# Shaping a minibinder for a PucR helix-turn-helix protein

The target is a PucR C-terminal helix-turn-helix domain-containing protein from Nocardioides.

Target sequence: MGAGDVQDVLDSLADDLDRSLTLDGPEGDLLAHSIRGDDSDRARVSSILRRSVAPDVHAWQLRHVDLTIGTLQRVPANASLELSARRCLVVRAQDRCVALVWLLDDGTPLTDADLDAVRRASGDLARLLTGRERRSARLRVVATADDRPPAVVATEDELRRAVAAAPAGTAVGVSDPGEPGRAAGAALVRQAELAARISADDPSVPSPAHWSALGIYRRLDSDPAHPDPLAALDASPSGPMLLETLEAYLDLAGDVRATAARLRLHRSSLYYRLERLAAVLTMDLGDGRVRLELHLAVKQRRWDRVSR

Starting minibinder sequence: GPEPYIRRIDTALATIDRLQAQGRTSPEFPEQKADLRDARRNIGNPSLWHEAYMIVEIIKAFIRANFGN

Modelled complex:
């Protein structure tokens, strides 16, 4: 079932009623239209050309429509908006509005046969639109930085429960929303597991760690930073301590006072370490482009530890 | 061994069959059933057990979202 099936239902209803129709999403996006003759007002023509209802028109229309009622409802004309009187069919499924059908109200009564056609079309549209939504329903994966099996969740309530179920002190990762398929599901699992692991490894990444909020780690996943300018530190016995110092300095945007406080050092001790870093790396740690290169390298090392 | 994975696959297939018998169907079900049967056929390979587990979890989440189970 696809967009063509929705258009077919709308066209059939427009033919049955001998009236032009628009089908809008709940937020006013134009989903489809079926135009017959010359019965459009300026607001309708504008919405077709713009592929959405103007915000002031949308607000006016929704002031007069109860979205919980699935029978035709009237919306009065509004001359200042160049909006003719119209009728709205709220298409409902699963206790919510999934679409709105609009027809202009020219004063011609709708017959019982017309009302039957409206009811049939409403049911058909409800099935088609919810079938489309279910086919494109978005899932998320929640993982922990341990051996626990990941959870697949479909709603915000399920997400909250899955996050809350994680043991205290365990880093939690959350994937982007994705399609309910085998290949898409594998990608979501990978995202959630890596997000959990990087949160456990890098104290600057708070848990729960959402894939969408991992910043540079997402880029490093697809386009690793090479070559590694930090290799010179590996030969130094002080390398691990200098690397920790460098990361803190870079994470704090070169703020010497904040860095010294984070590392519990006197400022003079920090300056000594930064001078050693600059000498070992043969780089100017005050240069923003050097800082960017080194920061990417530090984070690449963390990413490599968790993504292997 | 493979028995817990087989049981979970068979439970998911039975759930889909029950929904279809009730007239509560989805255009996704034919492909989901094919994925489950493929996973069942390959369950003798332990390297595929994680994938089998995740196929079931995806289908369970899909059913919860669309049918309230």
């Amino acid at each position: 079932m696809g967009a063509g099936d929705v258009q077919d239902v709308l066209d059939s209803l427009a033919d049955d009623l001998d009236r032009s129709l628009t089908l809008d999403g709940p937020e006013g996006d134009l989903l489809a239209h079926s135009i017959r003759g010359d019965d459009s007002d300026r607001a309708r023509v504008s919405s077709i050309l713009r592929r959405s209802v103007a915000p002031d028109v949308h607000a006016w229309q929704l002031r007069h429509v109860d979205l919980t009622i699935g029978t035709l409802q009237r919306v009065p004309a509004n001359a200042s908006l160049e909006l003719s009187a119209r009728r709205c069919l709220v298409v409902r499924a699963q206790d919510r509005c999934v679409a709105l059908v609009w027809l202009l109200d020219d004063g011609t009564p709708l017959t019982d046969a017309d009302l039957d056609a409206v009811r049939r079309a409403s049911g058909d549209l409800a099935r088609l639109l919810t079938g489309r939504e279910r086919r494109s329903a978005r899932l998320r994966v929640v993982a922990t930085a341990d051996d626990r099996p990941p959870a697949v969740v479909a709603t915000e309530d399920e997400l909250r429960r899955a996050v809350a179920a994680a043991p205290a002190g365990t880093a939690v990762g959350v994937s982007d929303p994705g399609e309910p398929g085998r290949a898409a599901g594998a990608a979501l699992v990978r995202q959630a597991e890596l997000a959990a692991r990087i949160s456990a490894d890098d104290p600057s990444v708070p848990s729960p760690a959402h894939w969408s909020a991992l910043g540079i780690y997402r880029r490093l996943d697809s386009d690793p930073a090479h070559p590694d300018p930090l290799a010179a530190l590996d030969a130094s016995p002080s390398g691990p301590m200098l690397l920790e110092t460098l990361e803190a300095y870079l994470d704090l945007a070169g703020d010497v006072r904040a860095t010294a406080a984070r590392l519990r050092l006197h400022r003079s001790s920090l300056y000594y370490r930064l001078e050693r870093l600059a000498a070992v790396l043969t780089m100017d740690l005050g240069d923003g482009r050097v800082r960017l290169e080194l920061h990417l390298a530090v984070k690449q090392r963390r990413w490599d530890r968790v993504s292997r | 061994g493979p028995e817990p994975y087989i049981r979970r696959i068979d439970t998911a297939l039975a759930t889909i069959d029950r929904l279809q018998a009730q007239g509560r169907t989805s255009p996704e079900f034919p492909e989901q059933k094919a994925d489950l049967r493929d996973a069942r056929r390959n369950i003798g390979n332990p390297s595929l057990w994680h994938e089998a587990y995740m196929i079931v979890e995806i289908i369970k989440a899909f059913i919860r979202a669309n049918f309230g189970n």

Every structure and binding outcome described here comes from prediction, not from measurement.

## The binder's helices 1 and 2

The first mutant, D35S, scores below the starting design. The swap, in the binder's second helix, trades a negatively charged carboxylate for a small, neutral hydroxyl. Neither version is placed on the target with any confidence, so no specific contact can be blamed. The charge of Asp35 may matter, or its shape may. The starting design remains the parent sequence, meaning the best design so far and the one on which each new swap is made.

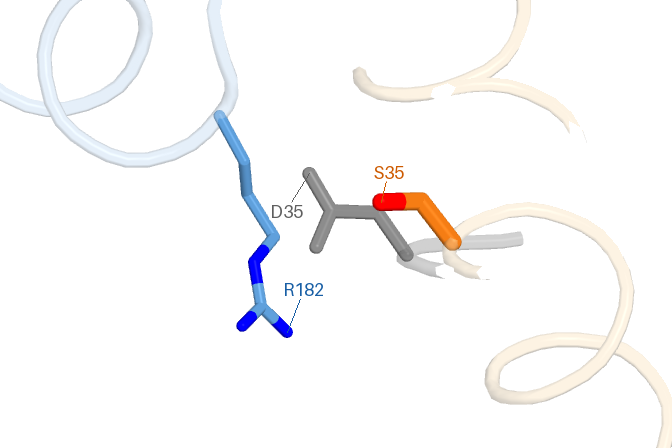
D35S beside target Arg182, with the old side chain in gray, the new one in orange and the target in blue. In every panel, a dashed line is a polar contact in that particular model; the text goes by what most predictions agree on, which may be fewer bonds.

P4A, near the start of helix 1, leaves predicted affinity about where it was. Alanine generally suits a helix better than proline, but proline is well tolerated in the first turn, so there may be little to gain here. The binder's position on the target is uncertain with either residue, and the parent sequence keeps Pro4.

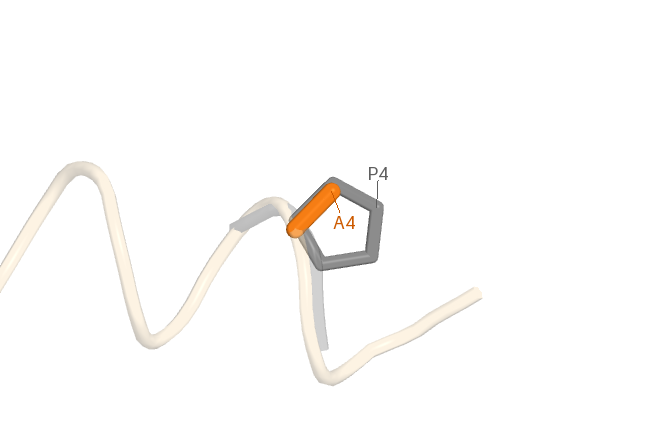
P4A, with the old binder laid onto the new pose and no target residue near enough to draw.

With D35Q, predicted affinity is lower than for the parent sequence. Glutamine is longer than aspartate and can both donate and accept hydrogen bonds, but it carries no charge. Again there is no dependable model of the complex to inspect. Since a short polar side chain and a long one both fall short, the missing carboxylate is a reasonable suspect.

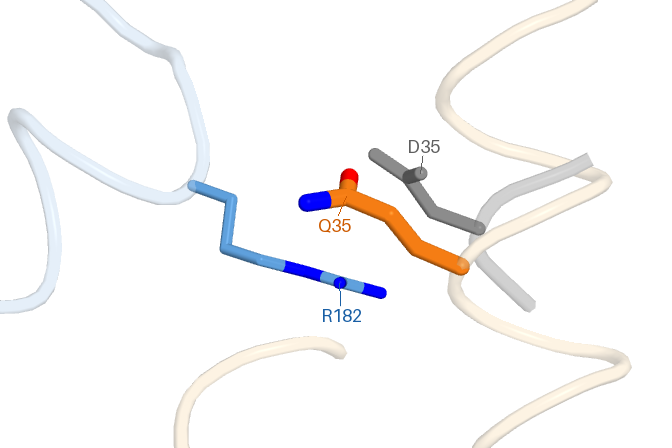
D35Q, shown with target Arg182.

## Helix 3 near target Glu158, and positions on the other helices

R64N scores below the parent sequence. Binder Arg64 sits toward the end of helix 3, and asparagine takes away both its positive charge and much of its reach. Either loss could matter, but neither sequence settles convincingly on the target, so the contacts cannot say which.

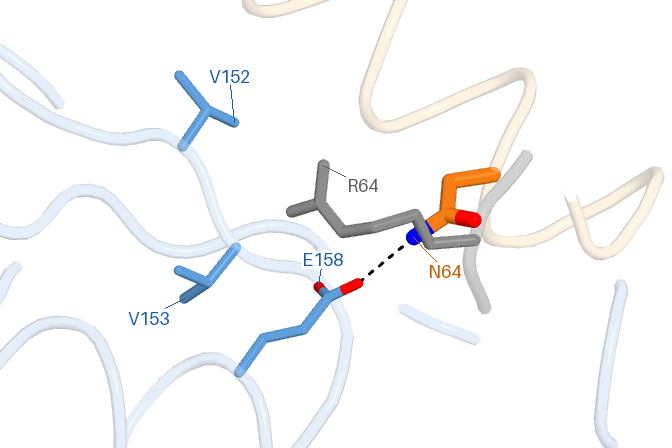
R64N, with target Val152, Val153 and Glu158.

The mutant P2K scores about level with the parent sequence. It replaces a rigid proline with a flexible, positively charged lysine at the very beginning of helix 1. The docking stays unresolved, and the swap is not kept. Together with P4A, it suggests that these N-terminal prolines are not what limits the design.

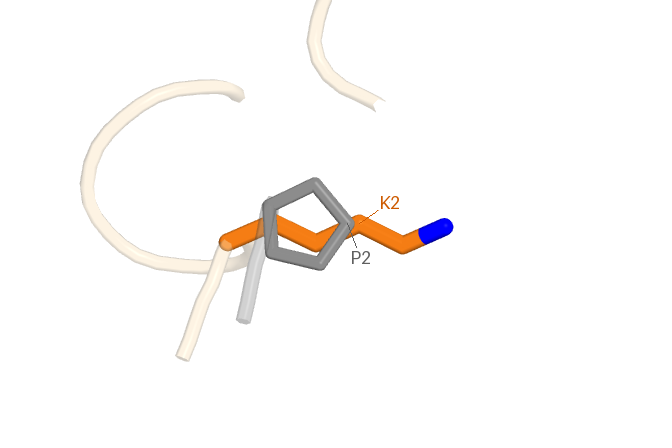
P2K, with no target residue close enough to be shown.

Predicted affinity is lower for R64K. This is the most conservative replacement for arginine, since lysine is also long and positively charged. The model offers no trustworthy contacts, but charge alone appears not to be enough at this position. Arginine ends in a flat guanidinium group that can donate hydrogen bonds across a broad edge, an arrangement that lysine's single amine cannot copy.

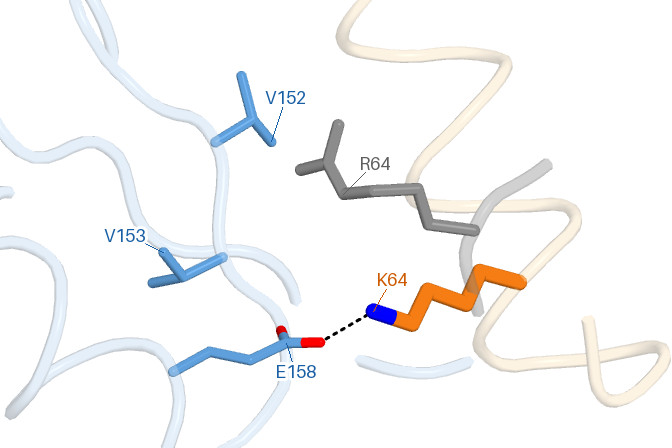
R64K, alongside target Val152, Val153 and Glu158.

P30K makes no appreciable difference to predicted affinity. The position lies early in helix 2. The parent sequence gives no reliable picture of where Pro30 sits relative to the target, and in the mutant Lys30 finds no consistent partner there. A side chain that mostly faces solvent would be expected to behave this way. Pro30 stays.

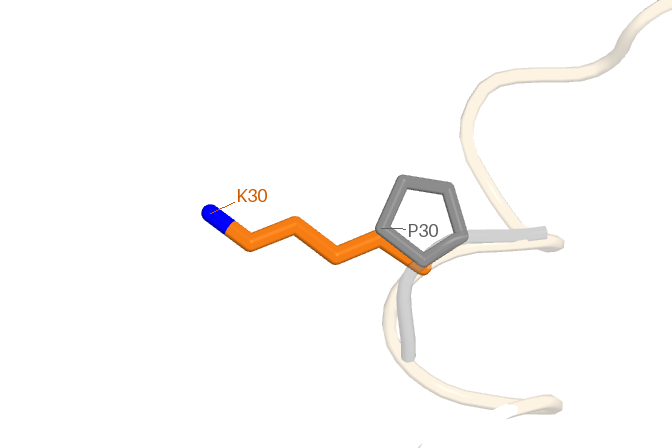
P30K, with no target residue within drawing range.

D35G scores below the parent sequence. Glycine removes the side chain altogether and makes the backbone more flexible, which tends to destabilize a helix. The placement is too uncertain to explain the result, and flexibility would not account for the glutamine mutant. What serine, glutamine and glycine have in common is the loss of aspartate's negative charge, which remains the simplest inference.

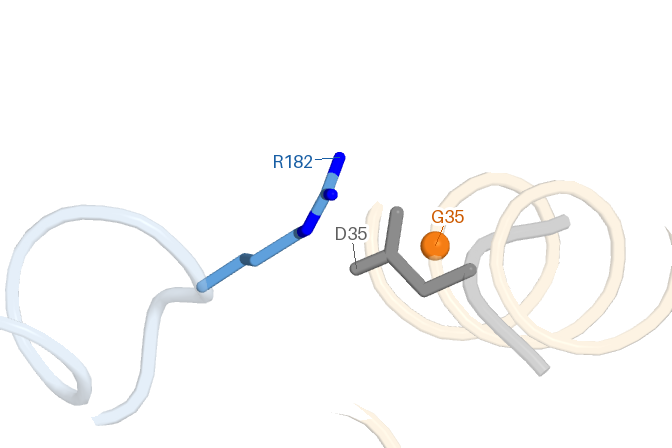
D35G, drawn with target Arg182.

For R64L, predicted affinity is lower than that of the parent sequence. Leucine is a good helix former with a hydrophobic side chain, but that side chain can make neither hydrogen bonds nor salt bridges. No clear binding mode emerges. With polar, cationic and hydrophobic replacements all behind arginine, the position seems to depend on something particular to the guanidinium group.

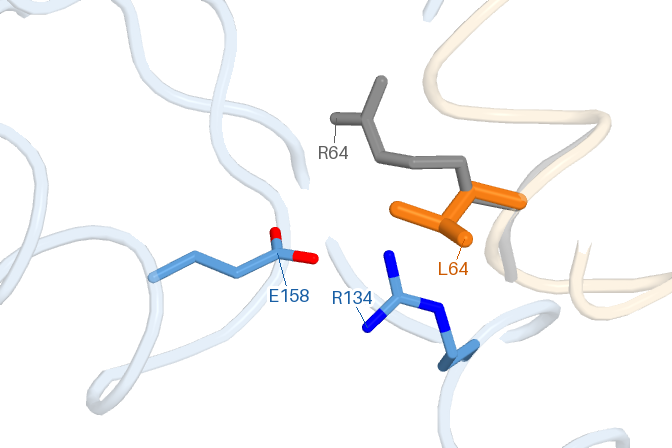
R64L with target Arg134 and Glu158, the old binder laid onto the new pose.

## Helix 2 opposite target Arg182

A39F scores far above the parent sequence. With alanine at this helix 2 position, the binder has no well-defined place on the target. With phenylalanine it docks confidently, and the new ring rests against Arg182, which lies in one of the target's helices.

Arginine is easy to think of as just a charge, but it also offers a hydrocarbon stalk and a flat, positively charged face, both good partners for an aromatic ring. Alanine's methyl group has little reach or surface to offer either one. The added packing plausibly gives the binder an anchor that favors one orientation. A39F is carried forward, and this mutant becomes the parent sequence.

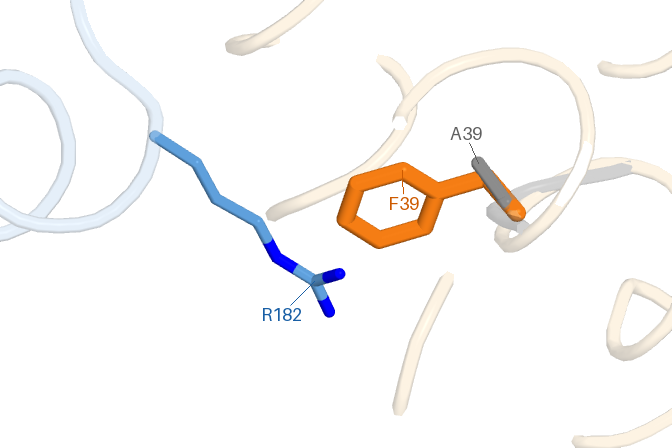
A39F and target Arg182, with the old binder laid onto the new pose.

## The face of helix 3, from target Val152 to Arg182

R64H scores far below the new parent sequence. In the parent, binder Arg64 does two jobs: it donates a hydrogen bond to the backbone of Val152, in a target strand, and forms a salt bridge with target Glu158. Histidine keeps neither and only grazes Glu158. Further along helix 3, binder Glu57 also loses its packing against Val152.

Histidine is shorter than arginine and mostly uncharged at neutral pH, so it probably cannot span the two partners. The same reasoning could cover asparagine, lysine and leucine, none of which combines arginine's reach, charge and hydrogen-bonding geometry, although those swaps were made on a parent whose docking was uncertain.

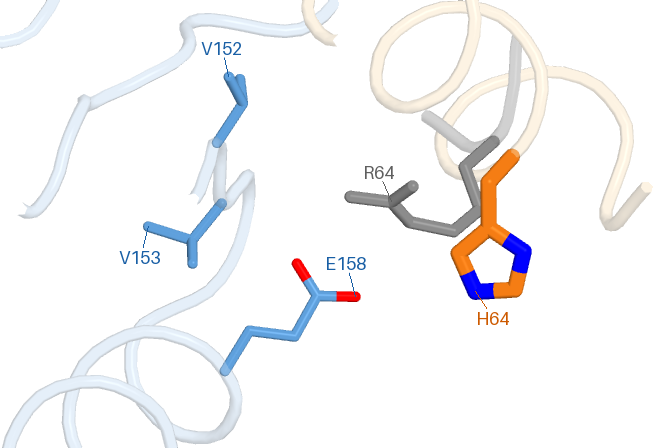
R64H, with target Val152, Val153 and Glu158.

Predicted affinity is much lower with A65D. In the parent sequence, binder Ala65 sits near the end of helix 3 and just brushes target Arg134 and Ala154. With aspartate there, the model can no longer place the binder reliably.

A nearby arginine might look like an invitation to add an acid, but target Glu158 is also close. A carboxylate at position 65 could repel it, compete with it for binder Arg64, or simply be too large and polar for the space. Without a clear structure for the mutant, these remain possibilities. The parent sequence keeps Ala65.

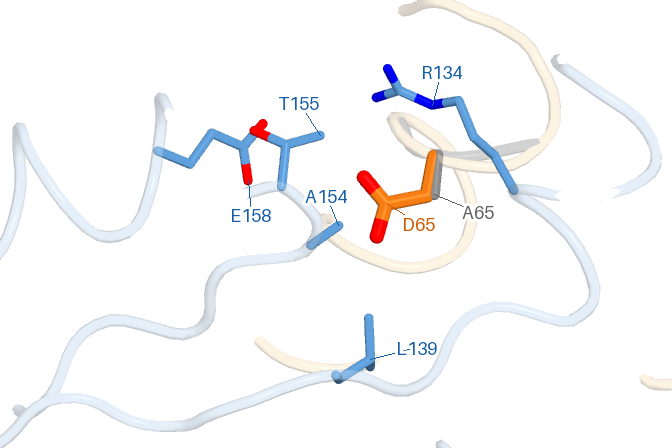
A65D laid onto the earlier design's pose, among target Arg134, Leu139, Ala154, Thr155 and Glu158.

The mutant E51R scores far below the parent sequence. Binder Glu51, on helix 3, forms a salt bridge with target Arg182, the same residue that Phe39 leans on. After the swap, the complex loses its defined arrangement. Reversing the charge removes an attraction and probably puts a repulsion in its place, right where the binder appears to be anchored. Phe39 is still present, so its packing is evidently not enough to offset that. Glu51 is retained.

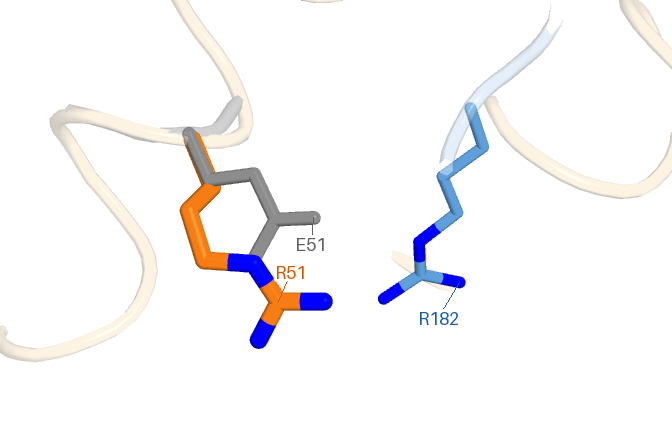
E51R laid onto the earlier design's pose, next to target Arg182.

With I58Y, predicted affinity is far lower than for the parent sequence. Binder Ile58, in the middle of helix 3, nestles against target Val152, Pro180 and Gly185, where a strand, a loop and a helix come together. The tyrosine mutant has no convincing docked position.

This is a nonpolar patch, and Gly185, having no side chain, allows a close approach to the target helix. Isoleucine's compact, branched shape seems to fit it well. Tyrosine's long, rigid ring may hold the two surfaces apart, and its hydroxyl may be buried without a partner. Ile58 stays in the parent sequence.

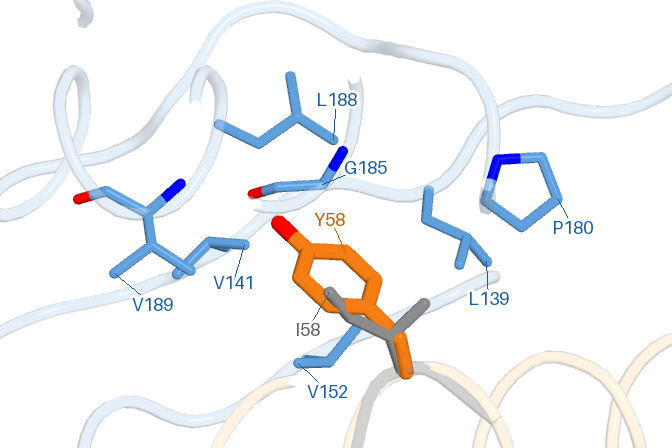
I58Y laid onto the earlier design's pose, with target residues including Val152, Pro180, Gly185 and Val189.

I55F scores above the parent sequence. Binder Ile55, one turn along helix 3 from Ile58, lies against target Arg182. Phenylalanine keeps that contact and extends it to the neighboring Gly181. The binder also shifts on the target, and helix 2 gains contacts with the target loop: binder Glu28 now meets Pro180, and binder Gln32 hydrogen-bonds to that proline's backbone. In exchange, binder Glu57 comes away from target Val152.

The larger ring probably covers the surface around Gly181 and Arg182 more fully, though the gain could come from the ring, the shift or both. The contrast with I58Y suggests that whether an aromatic can replace isoleucine depends on the surface it faces. I55F is kept.

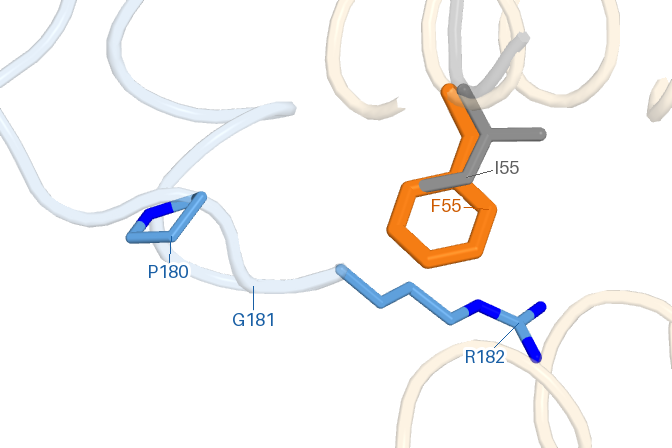
I55F, with target Pro180, Gly181 and Arg182.

## The interface as a whole

The best design overall is A39F/I55F. Its predicted affinity is far higher than that of the starting design, and its interface is modelled with confidence.

Final sequence: GPEPYIRRIDTALATIDRLQAQGRTSPEFPEQKADLRDFRRNIGNPSLWHEAYMFVEIIKAFIRANFGN

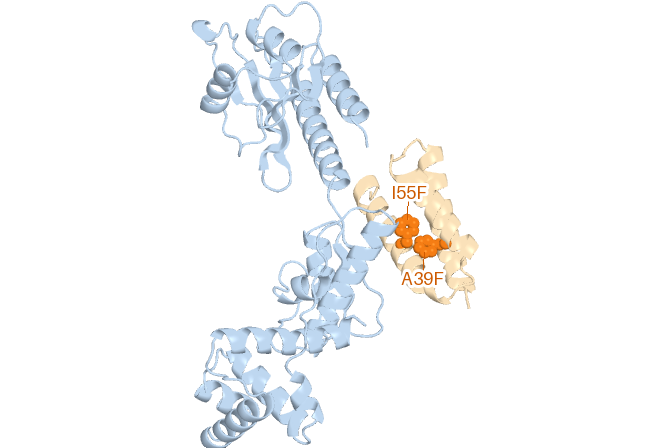
The whole final complex, with the target in pale blue, the binder in pale orange and the side chains changed by A39F/I55F as orange spheres.

The predictions favor a binder that surrounds target Arg182 with both aromatic and acidic side chains. Binder Phe39 and Phe55 supply the rings, Asp38 and Glu51 form salt bridges, and Asp35 lies against the same arginine. That location fits the preference for a negative charge at position 35, although Asp35 makes no salt bridge in the model. A second polar anchor calls for arginine at binder position 64, linking the backbone of target Val152 to the side chain of Glu158.

Between these anchors, the modelled interface is mostly hydrophobic. Binder Ile58 fits against target Val152, Pro180 and Gly185, Met54 against Pro150 and Val189, Ala61 against Leu139 and Val152, and Phe62 against Pro180. Around them, binder Tyr53 touches target Pro149, His50 hydrogen-bonds to Glu193, and Glu28 and Gln32 engage Pro180. Of these binder positions only 58 was varied, so the others show workable choices that may not be the best ones.

The predictions disfavor removing the acid at binder position 35, reversing the charge at 51, placing a bulky tyrosine at 58, adding an acid at 65, and replacing Arg64, even with lysine. They are largely indifferent to the proline swaps at 2, 4 and 30. What they favor is phenylalanine at 39 and 55, acids around target Arg182, a compact hydrophobic side chain at 58, and arginine at 64 with a small, uncharged neighbor at 65.